A nanobody against the helical face of archaeal ribosomal protein L22

The site considered here, on the 60S ribosomal protein L22 of a Nitrososphaerales archaeon, mixes greasy side chains with amides, a hydroxyl and charges of both signs. A binder must cover the nonpolar patches while replacing the hydrogen bonds that the polar groups would otherwise make with water. Every structure and outcome below is computed, and none has been measured.

Target sequence: MKKAEDGLITIKMNELKDLTQNLASFLKERVGVEASVQDDKVMVSKGGRSEMTARRLKVYLKRFLYLQGLRRKYRVLVKGGEMNLVKLKEEVKVS

Starting nanobody: QVKLEESGGGLVQAGGSLRLSCAASGRTFLILVMGWFRQTPGKERELVAAIRFIDGSTHYADSVKGRFTISRDNAKSTVYLQMNSLKPEDTAVYYCAAGRDFDDFRYWGPGTQVTVSS

In silico complex, binder last:
């Protein structure tokens, strides 16, 4: 019964919260799925017509980071069923 | 693919203020910077102000520094140009522009007239 509440995949934008709408646009226009935005999170429905899974979403998120020019600075981590866009540690040479 | 819609232009007396807005729609994931250019008859279009979406860094033409402020609302894919202390020399058609970097604007709005009377 409670398994049905598994309907959303959450993407935590973290330090990329300025790009929540760019990601929502990307998911709509390139992937064909609607996403909802709340604060620094973007949420995508699992299954349905798109058959979206965490694994497929990870691939799309990597493409998104590439298109935003962020692939060198950010990674997609899957943790606890949530997707996270995390900044690689940069203070080796902190400015 | 990307549509830019400007608003806020018009007629204002010297010393007055106007606020321009530009909303982007369509494939907005292609946009990393937005800004404003202006053009008067017989002159080349000049960059007035621009802002980068990811870090909010800005660029201003020297002629508008201290008088104009560009800001963004990323949730609406919208930028604003607050124009204060307007001078007759600011009279121009103002174009919203969007692109990937400050030297790479690819999408343009239809333009809005700003007229500053003395």
């Amino acid at each position: 019964m409670k398994k049905a509440e598994d309907g959303l995949i959450t993407i935590k934008m973290n330090e990329l919260k300025d790009l929540t709408q760019n990601l929502a646009s990307f998911l709509k226009e390139r992937v064909g799925v609607e996403a909802s935005v709340q604060d620094d999170k973007v949420m995508v429905s699992k299954g349905g017509r798109s058959e979206m899974t965490a694994r497929r979403l990870k691939v799309y998120l990597k493409r998104f980071l590439y298109l935003q020019g962020l692939r060198r600075k950010y990674r997609v981590l899957v943790k606890g069923g949530e997707m996270n866009l995390v900044k690689l540690k940069e203070e080796v040479k902190v400015s | 693919q990307v549509k830019l819609e400007e608003s806020g232009g018009g007629l204002v007396q010297a010393g007055g203020s106007l606020r321009l807005s530009c909303a982007a729609s369509g494939r907005t994931f292609l946009i990393l910077v937005m800004g404003w250019f202006r053009q008067t008859p017989g002159k080349e279009r000049e960059l007035v102000a621009a802002i980068r979406f990811i870090d909010g860094s800005t660029h201003y033409a020297d002629s508008v520094k201290g008088r104009f402020t560009i800001s963004r609302d990323n949730a609406k894919s919208t930028v604003y140009l607050q124009m204060n202390s307007l001078k007759p020399e600011d009279t121009a058609v103002y174009y919203c522009a969007a692109g990937r970097d400050f030297d790479d604007f690819r999408y343009w709005g239809p333009g809005t007239q700003v007229t500053v009377s003395s």

Residues are numbered sequentially along each chain, without an antibody numbering scheme. In the starting model, the binder's CDR1 loop lies against the target's helices, with Phe29 among target Asn22, Ser25, Phe26, Glu29, Arg30 and Leu67. Binder Ile54, in CDR2, meets target Leu19 and Leu70, and framework Arg72 forms a salt bridge with target Asp18. Each trial alters the best design so far, called the reference.

The first trial swaps Arg27 to Asn, Phe29 to Thr and Ile31 to Val, all in CDR1. Next to the reference, the variant is predicted to bind worse. Asn27 removes a positive charge near target Arg30 and hydrogen-bonds to target Ser25, while Val31 keeps the backbone bond to target Asn22. Thr29 adds polar bonds but covers only target Phe26, and the lost nonpolar contact plausibly outweighs these gains.

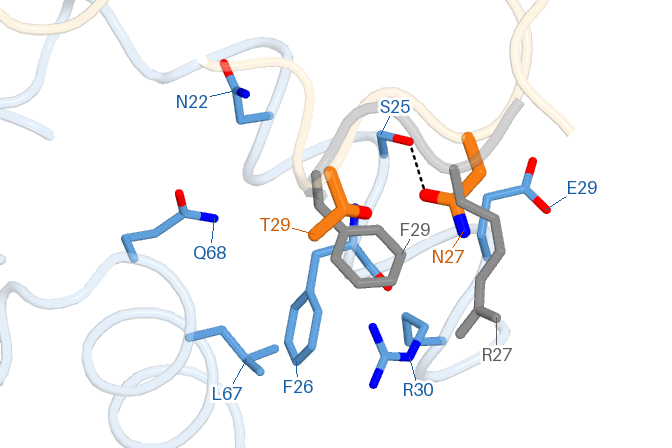
Phe29 to Thr and Arg27 to Asn beside target Asn22, Ser25, Phe26 and Glu29, with old side chains gray, new ones orange and target residues blue. Only one of the repeated predictions is pictured each time, with dashes for its possible hydrogen bonds; some don't hold up in repeat predictions, and the text doesn't count them.

The second trial swaps Gly26 to Leu in CDR1, Phe53 to Met in CDR2 and Arg100 to Leu in CDR3. The computed verdict is strongly detrimental, and the variant has no reliable placement. Gly26 and Phe53 only graze the target in the reference. Leucine cannot reproduce the hydrogen bond from Arg100 to the backbone of target Leu67, though any of the swaps could be responsible.

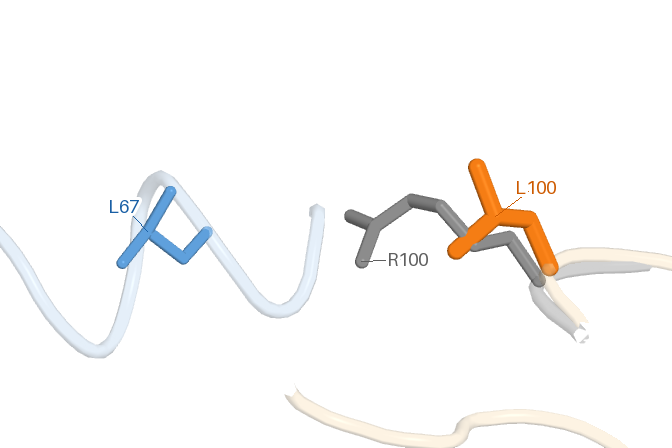
Arg100 to Leu near target Leu67, with the variant laid onto the earlier pose.

With Ile31 to Thr and Ile54 to Tyr, the binder is expected to lose much of its affinity. No convincing complex emerges. Both swaps add a hydroxyl to a nonpolar position, and tyrosine may be too bulky for the place Ile54 occupies against target Leu19 and Leu70.

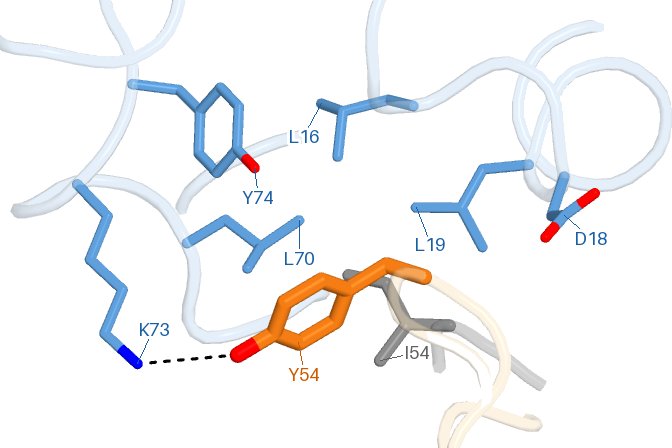
Ile54 to Tyr near target Leu16, Leu19 and Leu70.

Under Thr28 to Ile, Phe29 to Tyr and Leu32 to Arg, all in CDR1, predicted affinity rises, and this variant becomes the reference. Ile28 gives up threonine's side-chain bond to target Ser25, but rests against target Gln21, Asn22 and Ser25 and adds a backbone bond to Asn22. Tyr29 keeps a ring against target Phe26. Arg32 stays against target Gln68 and donates a hydrogen bond to the Leu67 backbone, while binder Arg100 and Asn74 lose their bonds. Broader coverage and the new polar contacts probably help, but the credit is shared.

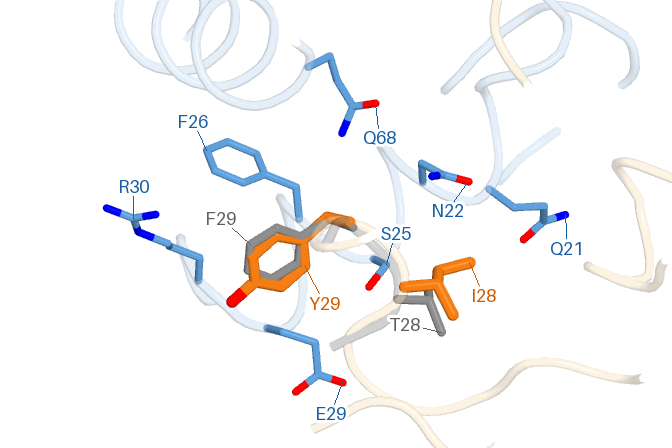
Phe29 to Tyr and Thr28 to Ile against target Gln21, Asn22, Ser25 and Phe26.

Gly26 to Leu with Tyr29 to Leu appears highly detrimental to predicted binding. The model cannot place this variant with confidence. Leucine lacks the flat face that Tyr29 presents to target Ser25, Phe26, Glu29 and Arg30, and replacing glycine may also restrict the loop.

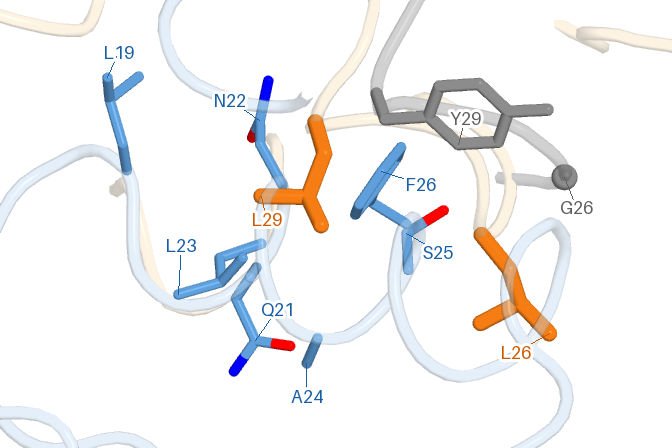
Tyr29 to Leu and Gly26 to Leu near target Asn22, Ser25 and Phe26, with the variant laid onto the earlier pose.

The next trial pairs Arg27 to Tyr with Tyr29 to Leu. The prediction is a badly impaired binder, again without a dependable pose. Arg27 lies against target Glu29 in the reference, and its replacement may matter, but the recurrence of Leu29 casts suspicion on the loss of the ring.

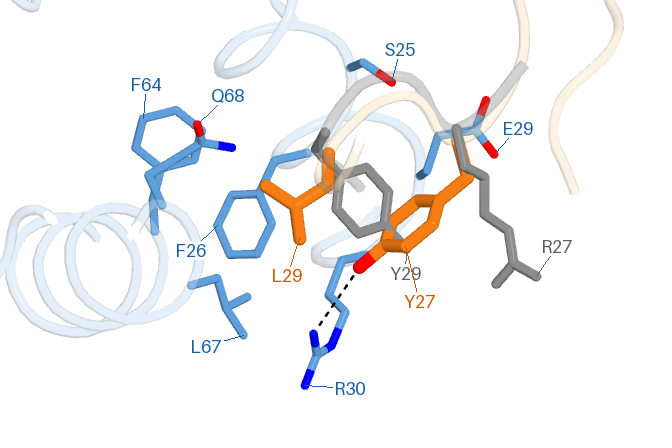
Tyr29 to Leu and Arg27 to Tyr near target Phe26, Glu29 and Arg30.

A variant carrying Arg32 to Tyr, Phe53 to Asn and Ile54 to Met is modelled to bind far worse than the reference. Its position is unresolved. In the reference, Phe53 meets target Leu19 and Asn22, and Ile54 meets target Leu16, Leu19 and Leu70. A polar asparagine and a flexible methionine may suit this leucine patch poorly.

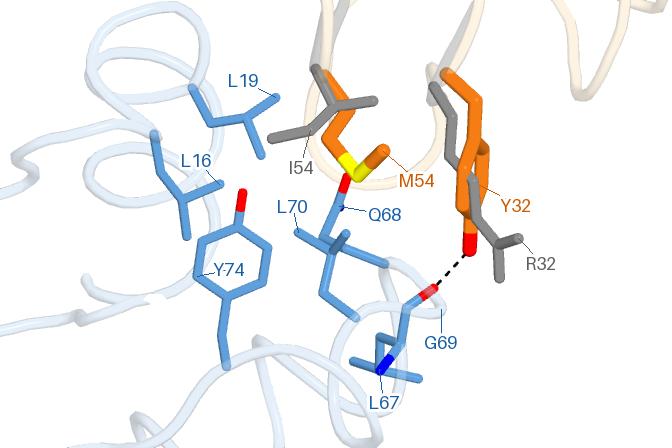
Ile54 to Met and Arg32 to Tyr near target Leu16, Leu19, Leu67 and Gln68.

For Arg27 to His, Tyr29 to Trp and Ile31 to Leu, the computed verdict is detrimental. The larger ring reaches target Phe64, but His27 makes no lasting contact, and the backbone bond at position 31 moves from target Asn22 to Gln68. Binder Ile28 also loses its contact with target Gln21 and its bond to Ser25, suggesting that the loop shifts to fit the new side chains.

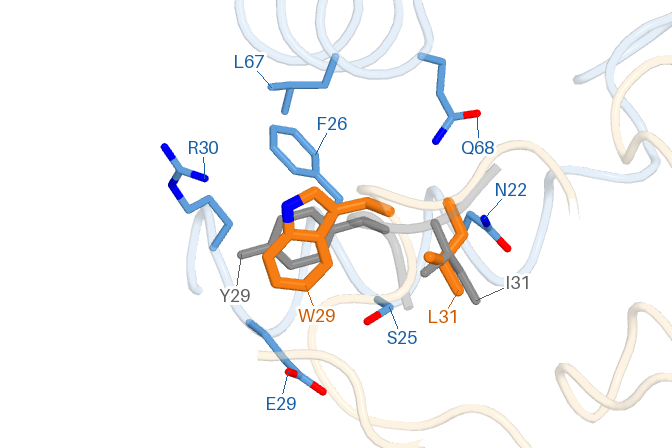
Tyr29 to Trp and Ile31 to Leu near target Asn22, Phe26 and Gln68.

Swapping Ile28 to His and Arg32 to Tyr is expected to cost a great deal of affinity. No trustworthy pose results. A polar ring may fit poorly where Ile28 lies along target Gln21, Asn22 and Ser25, although the change beside target Leu67 could contribute.

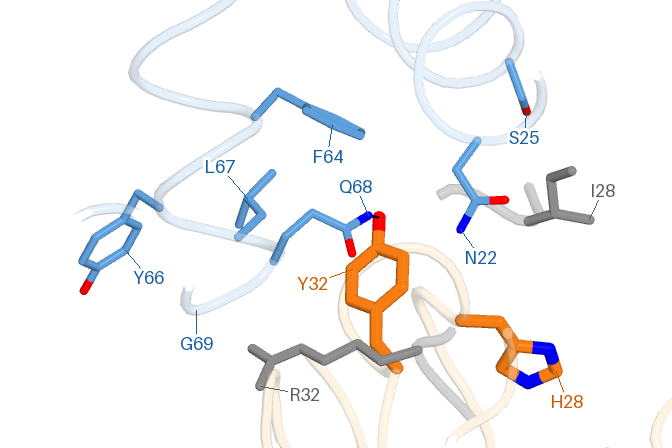
Arg32 to Tyr and Ile28 to His near target Asn22, Ser25, Leu67 and Gln68.

Under Ile31 to Tyr and Ile54 to Met, predicted affinity falls steeply, and the binder finds no settled position. Ile31 bonds to target Asn22 through its backbone, so contacts alone do not explain a side-chain preference there. Methionine again removes the branched shape that faces the target's leucines.

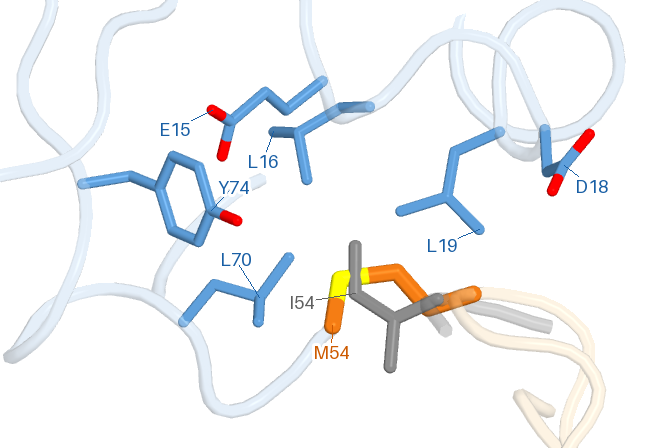
Ile54 to Met near target Leu16, Leu19 and Leu70.

Gly26 to His with Phe53 to Ile appears highly beneficial to predicted binding, and the variant becomes the reference. His26 merely brushes target Glu29, while Ile53 keeps the contact with target Leu19 and leaves Asn22. Binder Arg27 and Tyr29 stop lying against target Glu29, and Arg27 forms a backbone hydrogen bond with it instead. An aliphatic side chain may fit Leu19 better, but these modest changes do not explain so large a gain.

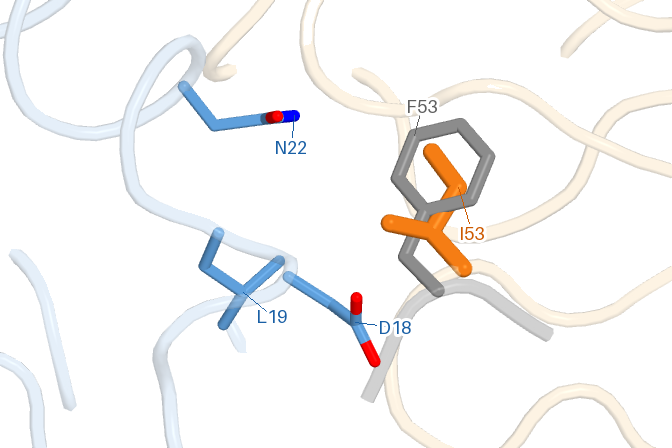
Phe53 to Ile beside target Asp18, Leu19 and Asn22.

The following trial swaps Arg27 to Lys and Tyr29 to Pro. It yields a severely impaired binder in the prediction, with no credible complex. Lysine preserves the charge, whereas proline removes the ring beside target Phe26, lacks a backbone NH and constrains the loop, making it the likelier cause.

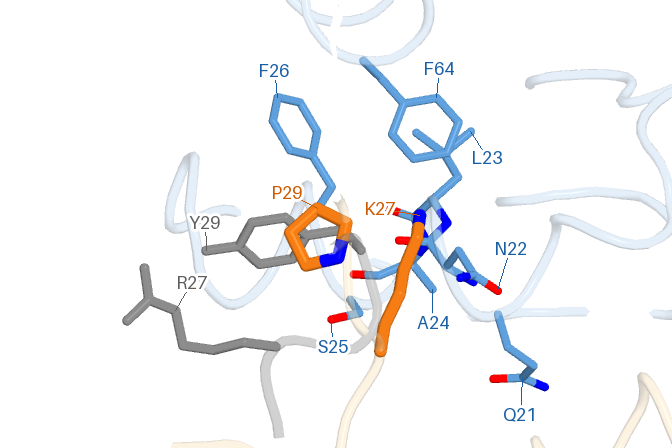
Tyr29 to Pro and Arg27 to Lys near target Asn22, Ser25 and Phe26, with the variant laid onto the earlier pose.

Combining Arg27 to Lys with Arg32 to Tyr gives a variant predicted to bind worse than the reference. Lys27 retains the backbone bond to target Glu29, and Tyr32 reproduces arginine's contacts with target Leu67 and Gln68. Binder Tyr29 gains a backbone bond to target Ser25, and Ile54 slips off target Leu16. The contacts give no clear reason for the decline.

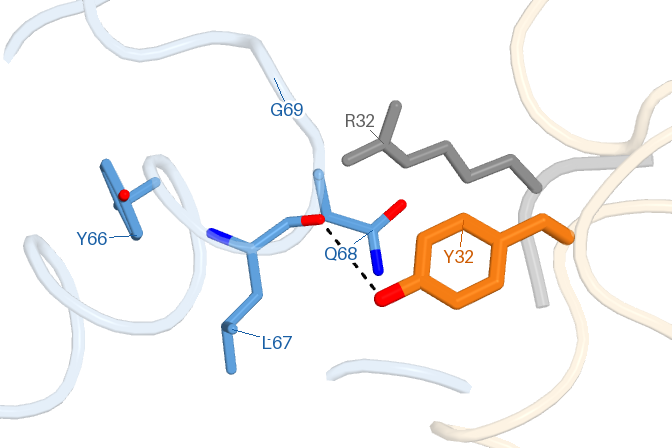
Arg32 to Tyr beside target Tyr66, Leu67, Gln68 and Gly69.

Another trial restores starting residues through His26 to Gly, Tyr29 to Phe and Arg32 to Leu. The computed verdict is strongly detrimental. Phe29 covers much the same surface as tyrosine, and Gly26 bonds to target Ser25, but Arg27 loses its bond to target Glu29. Leu32 cannot bond to the target Leu67 backbone, and binder Arg100 resumes that role. Ile28 and Ile53 remain, so they are evidently insufficient to sustain the gains.

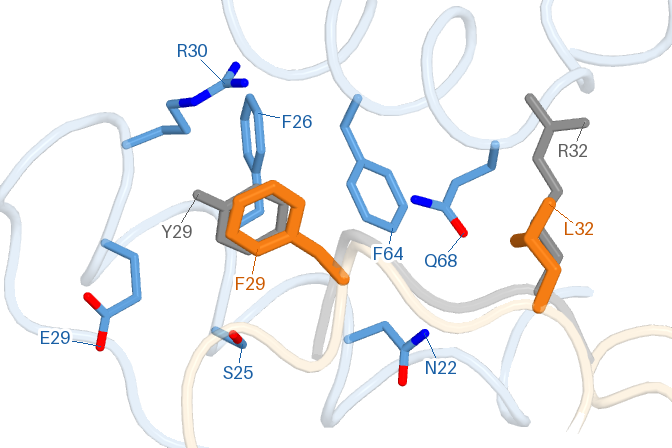
Tyr29 to Phe and Arg32 to Leu near target Phe26, Arg30 and Gln68.

With Tyr29 to Asn and Ile53 to Val, the binder is expected to lose affinity sharply, and its placement becomes uncertain. Both side chains shrink, probably leaving target Phe26 and Leu19 less well covered.

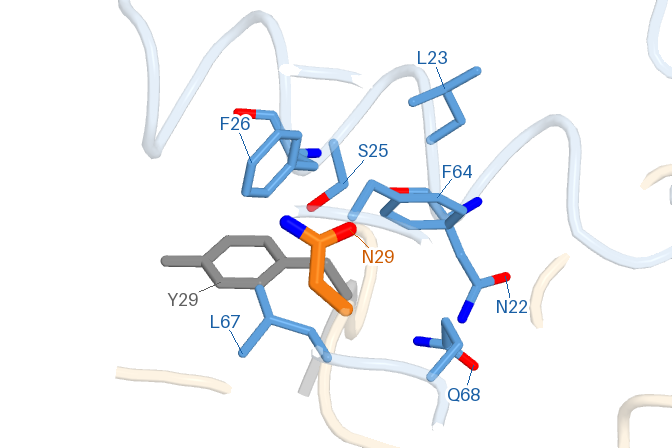
Tyr29 to Asn near target Ser25, Phe26 and Gln68, with the variant laid onto the earlier pose.

Under Ile28 to Leu, Tyr29 to Lys and Ile54 to Leu, predicted affinity drops a long way. No reliable arrangement is found. Lysine would bring a positive charge toward target Phe26 and Arg30, a likely penalty that obscures any effect of the leucines.

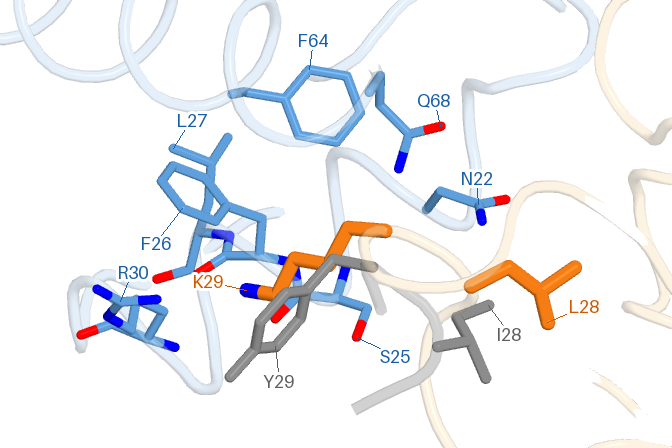
Tyr29 to Lys and Ile28 to Leu near target Ser25, Phe26 and Arg30, with the variant laid onto the earlier pose.

Ile28 to Met with Ile54 to Val appears inconsequential for predicted binding, and the reference stands. Met28 repeats isoleucine's contacts with target Gln21, Asn22 and Ser25. Val54 keeps target Leu19 and trades Leu16 for Leu70. Both positions seem to allow some nonpolar variation.

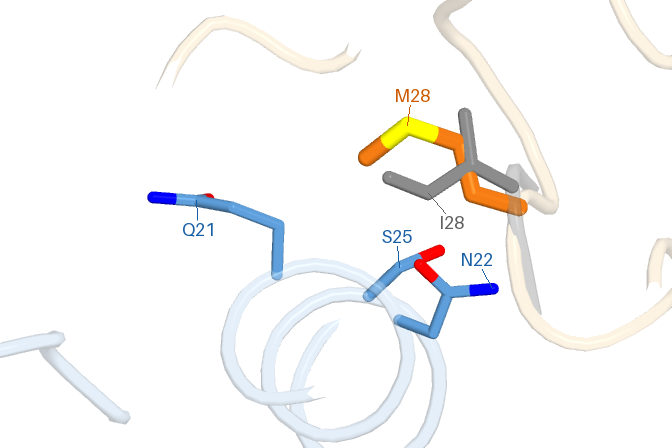
Ile28 to Met against target Gln21, Asn22 and Ser25.

The best design overall carries Gly26 to His, Thr28 to Ile, Phe29 to Tyr, Leu32 to Arg and Phe53 to Ile. It is predicted to bind far better than the starting nanobody, with moderate confidence in the modelled interface.

Final sequence: QVKLEESGGGLVQAGGSLRLSCAASHRIYLIRVMGWFRQTPGKERELVAAIRIIDGSTHYADSVKGRFTISRDNAKSTVYLQMNSLKPEDTAVYYCAAGRDFDDFRYWGPGTQVTVSS

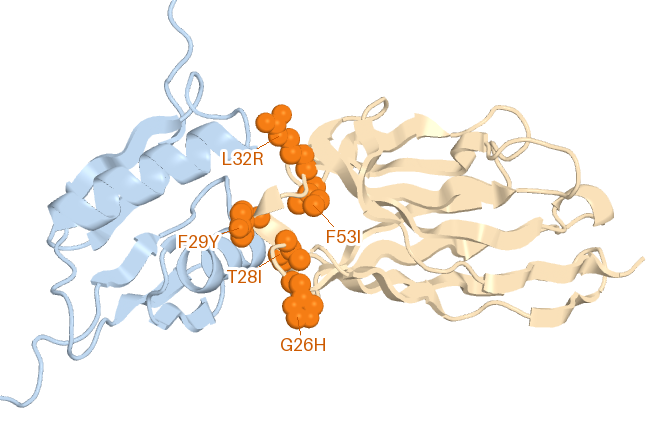
The final complex, with the target pale blue, the binder pale orange and side chains that differ from the start as orange spheres.

The predictions favor a CDR1 that combines nonpolar coverage with backbone hydrogen bonds. Binder position 29 does best with tyrosine against target Ser25, Phe26 and Arg30, and position 28 with isoleucine or methionine along target Gln21, Asn22 and Ser25. Arg32 supplies a donor for the target Leu67 backbone, while Arg27 and Ile31 bond through their backbones to target Glu29 and Asn22. His26 belongs to the favored combination, though its role is unclear. In CDR2, the target's leucine patch is best met by Ile53 and a compact, beta-branched isoleucine or valine at 54, with framework Arg72 and Asn74 engaging target Asp18 nearby.

Because every swap is tested in company, the warnings are provisional. The predictions disfavor nonaromatic residues or tryptophan at binder position 29, leucine at 26, tyrosine at 32, long or bulky side chains at 54, and replacement of Arg27 or Ile31.